Q: The target is the C-terminal domain-containing protein of a TetR family transcriptional regulator from an unclassified Streptomyces: MFYGTLDAEAPDPLRLFQLMVDHAEFNVTQPGLAQMYALLAAEACNEEHPAHAYFRDRYDRVVGFIERCLRHGVANGALRQGIDCNAVAREILAVSDGFQLQWGLSGGHWDMPGALRGYLDRLARTLTTDGRGLAVDS

The starting design is a 72-residue helical minibinder: DEEEEEKSLYILFNKIALQIYKADREWKKNPSNKEKVEKLFALADEIEDAFFFDGASIEEVEEAIETLKEII

In silico complex, binder last:
Amino acid sequence: MFYGTLDAEAPDPLRLFQLMVDHAEFNVTQPGLAQMYALLAAEACNEEHPAHAYFRDRYDRVVGFIERCLRHGVANGALRQGIDCNAVAREILAVSDGFQLQWGLSGGHWDMPGALRGYLDRLARTLTTDGRGLAVDS
Amino acid sequence: DEEEEEKSLYILFNKIALQIYKADREWKKNPSNKEKVEKLFALADEIEDAFFFDGASIEEVEEAIETLKEII
């Protein structure tokens, strides 16, 4: 649905960023599942938790997916050289998770998708060779 | 109908989430339920991929429901 529109051979990192915003917009209309995952991921840091391996592997897959998109952008010249794509991917996921937590604690009274869009727009402006950010919603 | 399929997947996500929550609370009380929690998370991962990356056919949704029943 969301990420299935990315070209698996040539995943565009700015398209990925937009899809992450769309995902956040979906999450705020459907709060139970996202909040449950946040709770259980935190508890699964205990190595004896039966879902420890699941969440470890899931986080590795999500970081790897974001990293691949970033590396493609560097390879095709859309993003500047010298980016630590793994570190940036980890940062993106960390900010997204942290925003989800803050949104849950606010009782849903914070424009978390807008904040995520603002963060990703600013990040894109630092990563792109031409200094562009996210396209306006159209 | 994509809207009907999306609604069905969402309902299934909520059922799985409830079962994971219950099993996680039982895990804290009775660690012998580790396998049940692991199976529920594996099912959730499968459905999440279908929902966020590809649509799932009605047959796949029905199979996931039967798998959930076998776990609980």

How does it sit?

A: It has no reliably placed pose on the target. All structures and outcomes here are predicted, not measured.

Q: Each step alters the template, the best binder so far. How does binding shift, if at all, with Asp45 to Asn?

A: Predicted binding hardly shifts, so the template stays. Asn45, in the binder's second helix, rests against target Tyr54, but the start offers no dependable contacts for comparison.

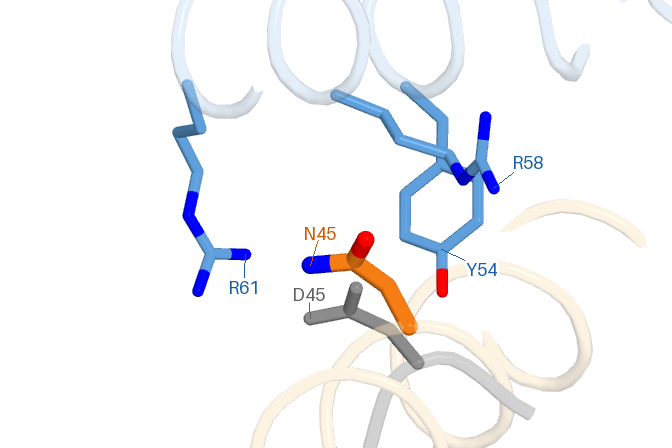
Asp45 to Asn near target Tyr54, Arg58 and Arg61, with the old side chain gray, the new one orange and target residues blue. Only one of the repeated predictions is pictured each time, with dashes for its possible hydrogen bonds; the text counts only contacts that most of the models share.

Q: Do Trp27 to Asn, Ala44 to Ile and Glu48 to Lys strengthen the hold?

A: No, predicted binding weakens, and they are dropped. Neither design has a settled pose, so contacts cannot explain why.

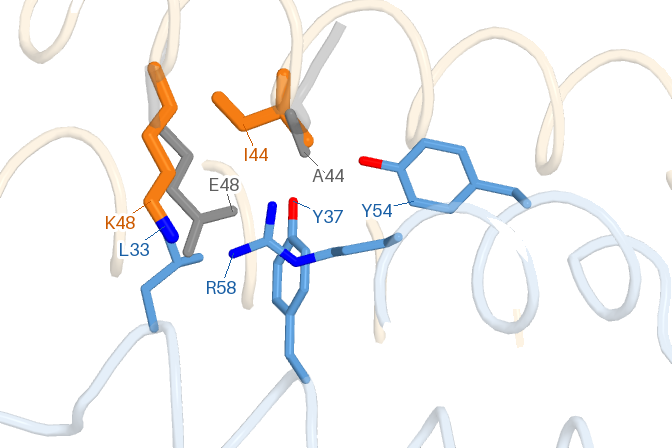
Glu48 to Lys and Ala44 to Ile, with target Leu33, Tyr37, Tyr54 and Arg58.

Q: Tighter or looser after Phe13 to Gln, Phe41 to Tyr and Asp49 to Asn?

A: Much tighter, by prediction, and this becomes the template. A defined pose appears: Gln13 in the first helix meets target Met1, while in the second, Tyr41 lies against target Pro50, Ala51 and Tyr54, and Asn49 against target Arg61. No single replacement can take the credit.

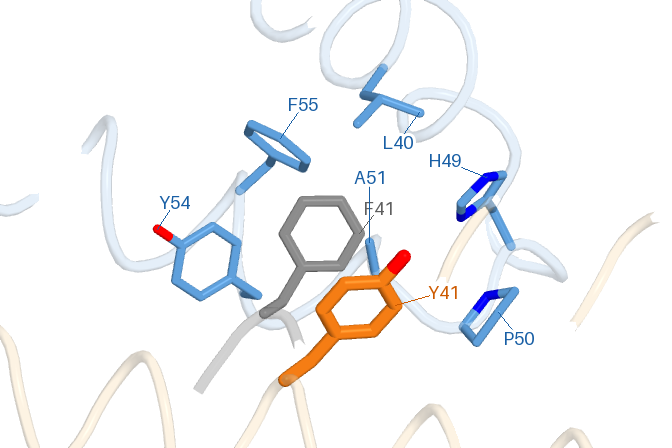
Phe41 to Tyr beside target Pro50, Ala51 and Tyr54.

Q: Do Asn14 to Val, Lys28 to Tyr and Asp45 to Trp reduce affinity?

A: Yes, computed affinity falls sharply, and the pose becomes uncertain. In the template, which stays, Asn14 touches target Leu33, while Lys28 and Asp45 form salt bridges with target Glu43 and Arg61. Uncharged aromatics cannot supply those bridges, a likely cost.

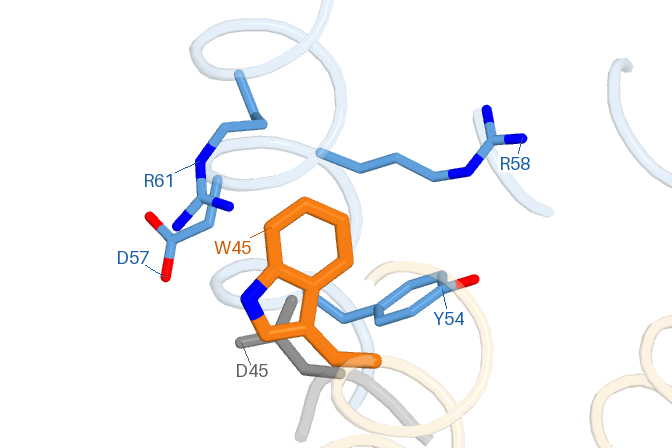
Asp45 to Trp near target Tyr54, Asp57 and Arg61.

Q: Would Glu5 to Val, Ile20 to Val and Glu38 to Gln compromise the hold?

A: Yes, the modelled hold loosens, so they are set aside. Ile20 packs against target Tyr37 and Tyr54, whereas the shorter valine only grazes target Tyr37 and Leu40. The pose moves, and lost packing may outweigh Gln38's new hydrogen bond to the backbone of target Pro50. Binder position 5 makes no steady contact either way.

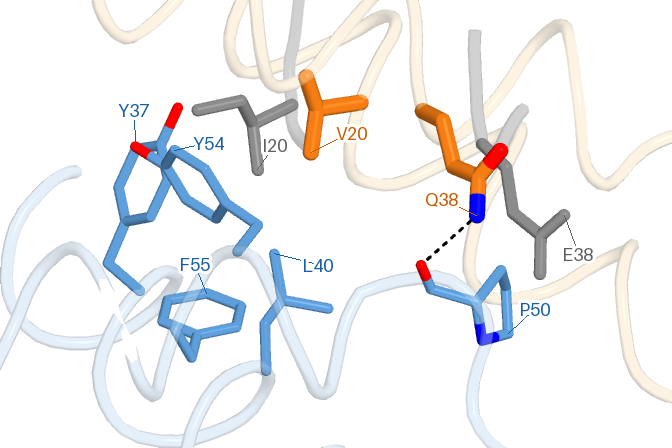
Ile20 to Val and Glu38 to Gln, with target Tyr37, Leu40, Pro50 and Tyr54.

Q: Is a variant with Leu9 to Phe, Asp45 to Ser and Asn49 to Asp better, worse or the same?

A: About the same in the prediction, leaving the template unchanged. Ser45 gives up the salt bridge to target Arg61, but Asp49 makes one a helical turn away, perhaps compensating. Phe9 touches target Gly4 just as leucine does.

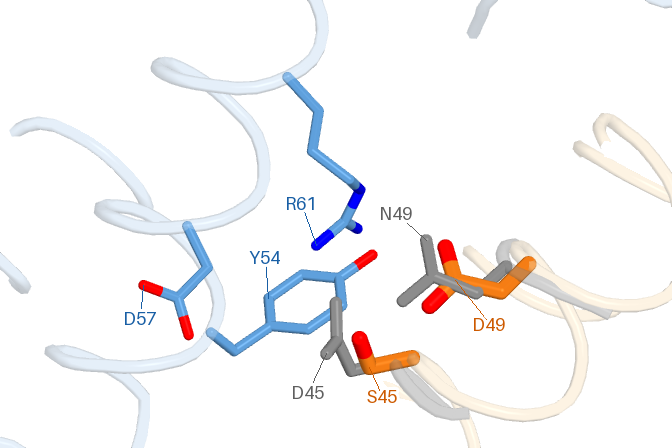
Asp45 to Ser and Asn49 to Asp, with target Tyr54, Asp57 and Arg61.

Q: How does binding shift with Glu5 to Ala, Asp45 to Val and Phe52 to Leu?

A: Steeply downward in the model, with no trustworthy pose, so none is kept. Valine removes the charge facing target Arg61, this time without a substitute. Phe52's packing against target Met1 may also be missed.

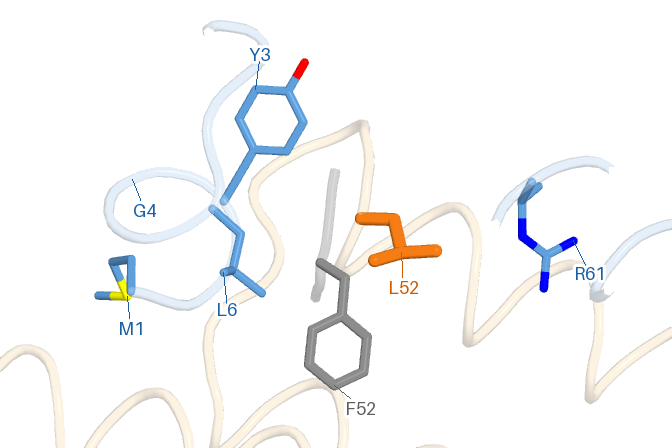
Phe52 to Leu near target Met1, Gly4 and Arg61.

Q: Do Phe52 to Met and Phe53 to Leu strengthen binding?

A: Yes, predicted binding strengthens, giving a new template. Flexible Met52 keeps the contact with target Met1 and also reaches target Phe65, while Leu53 only brushes the target Arg61 that Phe53 leans on. Binder Leu12 and Ile16 now meet target Phe2, and binder Leu18 meets target Leu33, suggesting that the pair lets the first helix seat more closely.

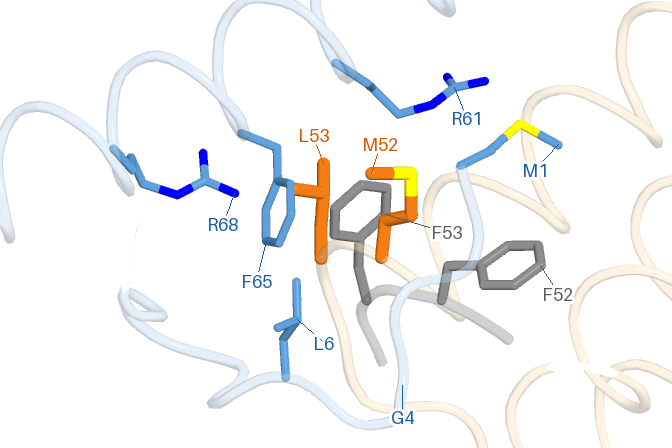
Phe52 to Met and Phe53 to Leu, with target Met1, Arg61 and Phe65.

Q: Tighter or looser after Tyr41 to Ile and Val61 to Ser?

A: Far looser, as computed, so the template stands. Ile41 keeps tyrosine's contacts with target Pro50 and Ala51 and adds target Tyr54, but Ser61, in the third helix, loses valine's light touch on target Phe2. The pose moves and binder Leu12 and Ile16 also leave that ring, which may be the larger loss.

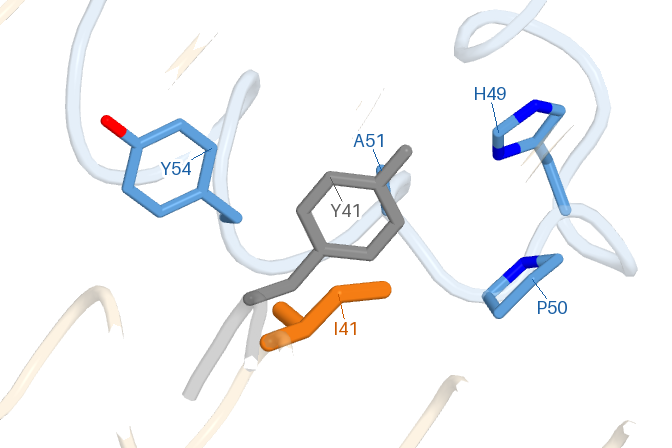
Tyr41 to Ile beside target Pro50, Ala51 and Tyr54.

Q: Do Asp45 to Phe and Glu48 to Asp reduce affinity?

A: Yes, predicted affinity drops greatly and no clear pose remains, so both are discarded. Glu48 packs against target Phe2, hydrogen-bonds to target Tyr54 and pairs with target Arg61. Aspartate keeps the charge but may lack the reach, while Phe45 removes the neighboring salt bridge.

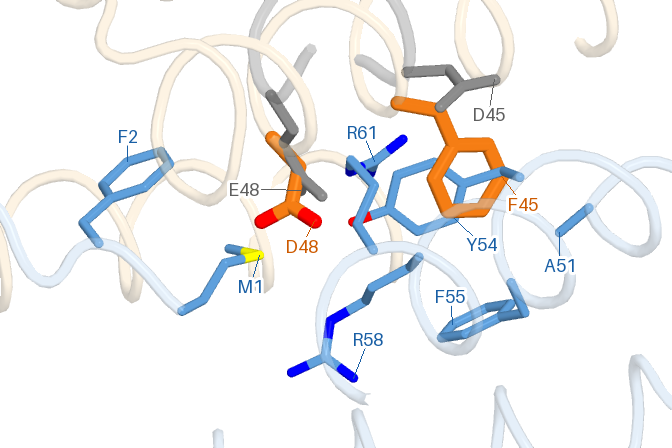
Glu48 to Asp and Asp45 to Phe overlaid on the template's pose, with target Phe2, Tyr54, Arg58 and Arg61.

Q: Would Asp45 to Gln compromise the hold?

A: Yes, the hold is expected to weaken, so aspartate stays. Gln45 still touches target Tyr54, but offers target Arg61 a neutral hydrogen bond in place of a salt bridge. In this pose the charge seems worth having, even close to the target's negative Asp57.

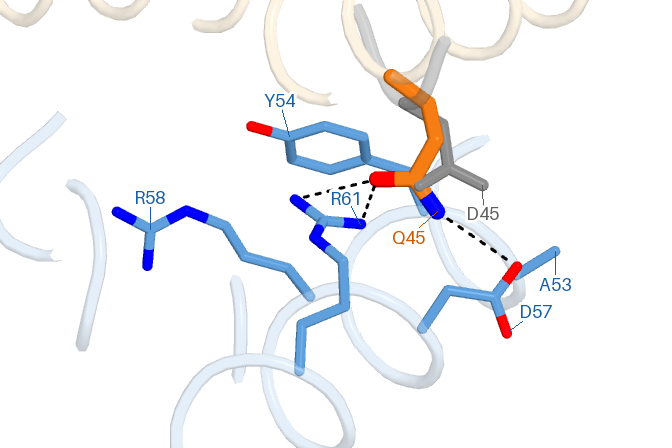
Asp45 to Gln among target Tyr54, Asp57 and Arg61.

Q: Are Ile11 to Pro, Val37 to Glu and Phe51 to Gly better, worse or the same?

A: Much worse by prediction, with an unresolved pose, and they go no further. In the template, Ile11 skims target Phe26, Val37 rests on target Pro50, and Phe51 on target Phe2. Proline and glycine tend to destabilize helices, and glutamate puts charge at a nonpolar contact, so any could contribute.

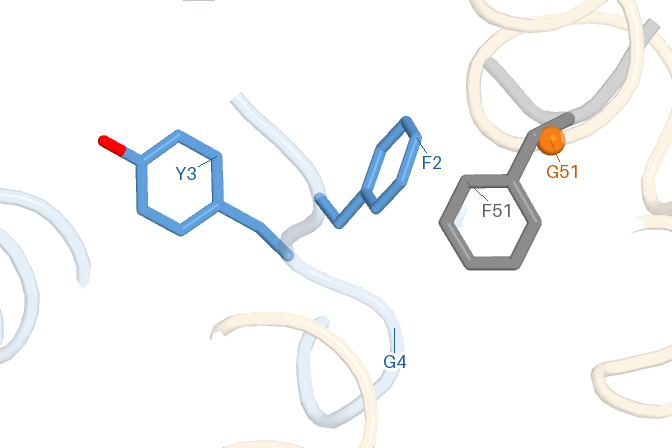
Phe51 to Gly overlaid on the template's pose, near target Phe2, Tyr3 and Gly4.

Q: How does binding shift with Asn14 to Ser and Asp24 to Gly?

A: Far downward in the model, and neither is retained. Ser14 scarcely reaches target Leu33, where asparagine packs. Gly24 loses aspartate's hydrogen bond to target His49 and most of its contact with target Leu40. Both side chains are plausibly too small to brace the first helix against the target.

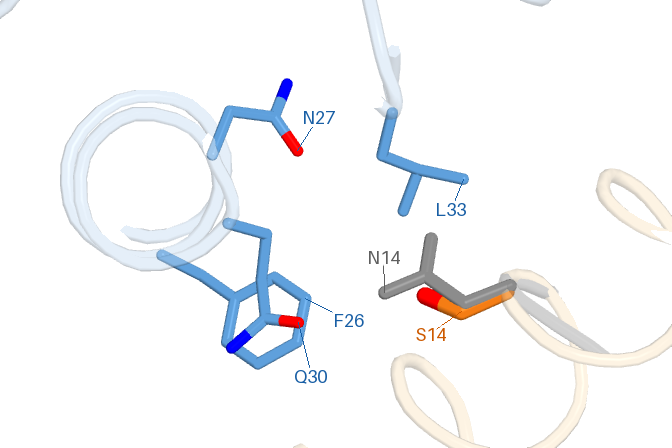
Asn14 to Ser near target Phe26, Gln30 and Leu33.

Q: Do Leu12 to Met and Ile20 to Met strengthen binding?

A: No, computed binding is much weaker, and the template remains. Met12 loses leucine's contact with target Phe2. Met20 keeps target Tyr54 and Phe55 but trades target Tyr37 for Leu40. Both replacements are hydrophobic, so shape probably matters here too.

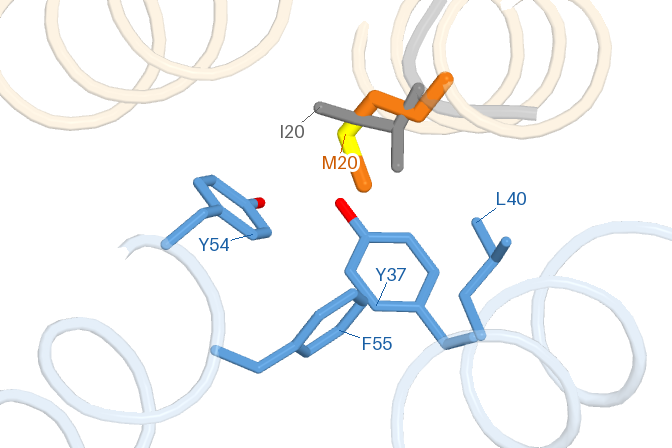
Ile20 to Met among target Tyr37, Leu40, Tyr54 and Phe55.

Q: Tighter or looser after Tyr21 to Val?

A: Tighter, the prediction says, and this becomes the template. Tyrosine in this first-helix position lies against target Met36 and Leu40, and valine against target Met36 and Tyr37. A compact nonpolar side chain seems to fit this face of the target helix better.

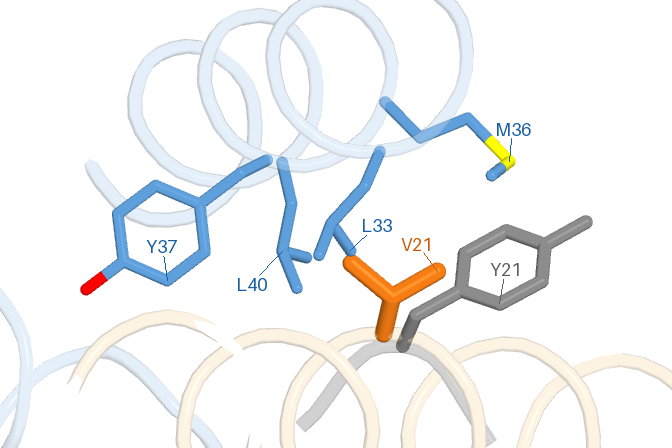
Tyr21 to Val beside target Met36, Tyr37 and Leu40.

Q: Does Glu48 to Pro reduce affinity?

A: Yes, modelled affinity falls a long way, so glutamate stays. Proline merely touches target Arg61, giving up salt bridges to target Arg58 and Arg61, the hydrogen bond to target Tyr54 and packing on target Phe2. It may also distort the second helix.

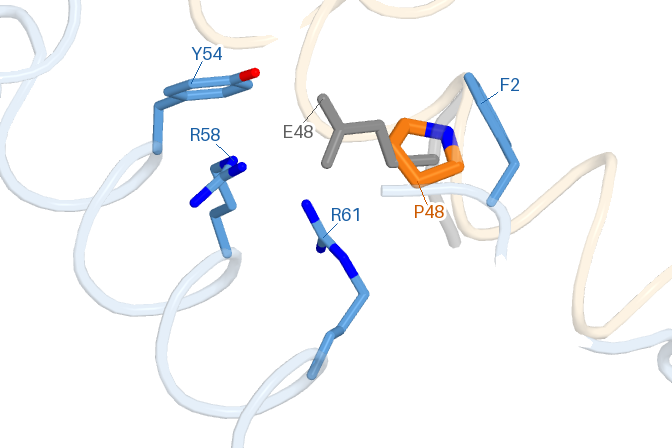
Glu48 to Pro, with target Phe2, Tyr54, Arg58 and Arg61.

Q: Would Tyr10 to Met, Ile20 to Ala and Glu60 to Gln compromise the hold?

A: Yes, severely in the prediction, which finds no firm pose, so they are left out. Tyr10 packs against target Asp22, His23 and Phe26 and hydrogen-bonds to the backbone of target Leu19, a bond methionine cannot reproduce. Ala20 probably underfills isoleucine's aromatic pocket. Glu60 has no steady contact to lose.

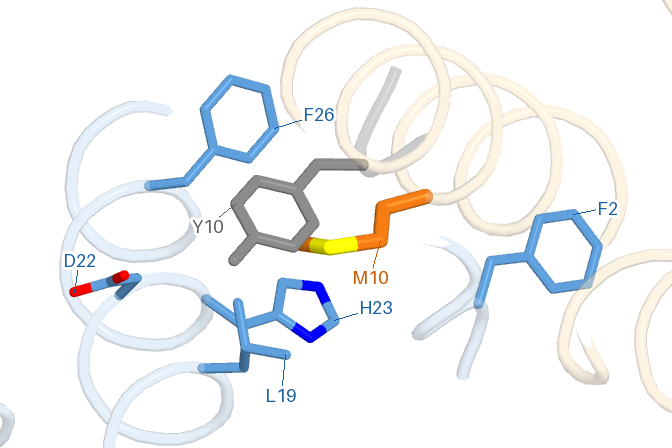
Tyr10 to Met overlaid on the template's pose, with target Leu19, Asp22, His23 and Phe26.

Q: Are Glu5 to Ile and Ile11 to Glu better, worse or the same?

A: Far worse, as modelled, and the template stays. The old residues only graze target Thr5 and Phe26, respectively, and the new ones make no steady contact. The pose moves, taking binder Tyr10 off target His23, but such faint original contacts hardly explain so large a fall.

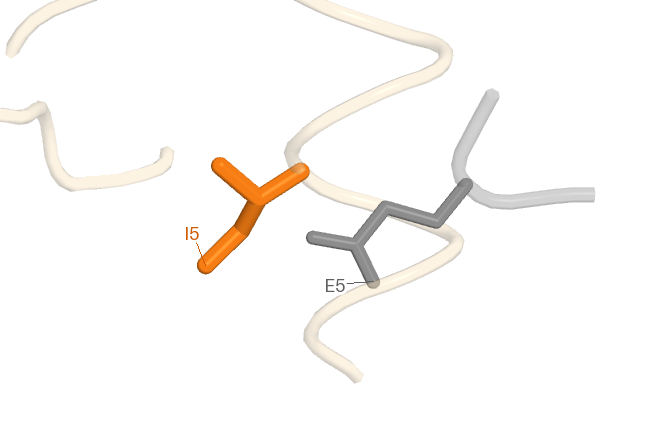
Glu5 to Ile with the template overlaid on the variant's pose, and no target residue close enough to draw.

Q: Which design comes out best?

A: The template from the Tyr21 to Val step, which also carries Gln13, Tyr41, Asn49, Met52 and Leu53. It has a confident pose and is predicted to bind far better than the start: DEEEEEKSLYILQNKIALQIVKADREWKKNPSNKEKVEKLYALADEIENAFMLDGASIEEVEEAIETLKEII

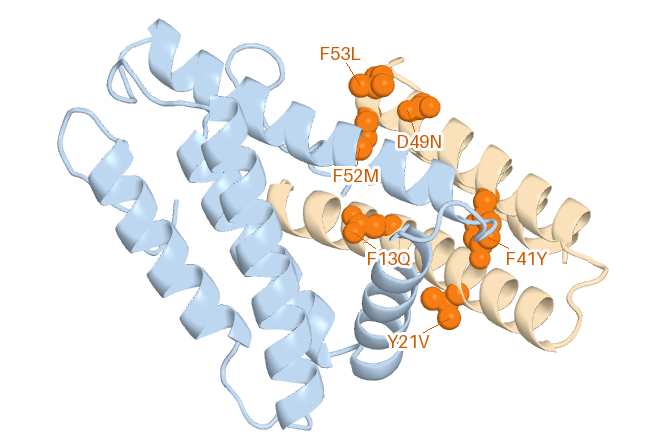
The final complex, with the target pale blue, the binder pale orange and side chains that differ from the start as orange spheres.

Q: What does this target want from a binder?

A: The predictions favor two helices presenting closely fitted hydrophobic side chains. Binder Leu9, Leu12, Ile16, Phe51 and Met52 surround target Phe2. Branched Ile20 meets target Tyr37, Tyr54 and Phe55, with compact Val21 beside it. Aromatic Tyr10 covers target His23 and Phe26, and Tyr41 covers target Pro50.

They also favor matched polar partners: acidic Asp45 and longer Glu48 for the target's Arg58 and Arg61 patch, Lys28 for target Glu43, and hydrogen bonds from Gln13 and Asp24 to target His23 and His49.

They disfavor removing those acids without a nearby substitute, shrinking or reshaping residue 20, and putting proline or glycine in the contacting helices. Single replacements support the lessons at binder positions 21, 45 and 48; the rest are inferred from grouped changes and modelled contacts.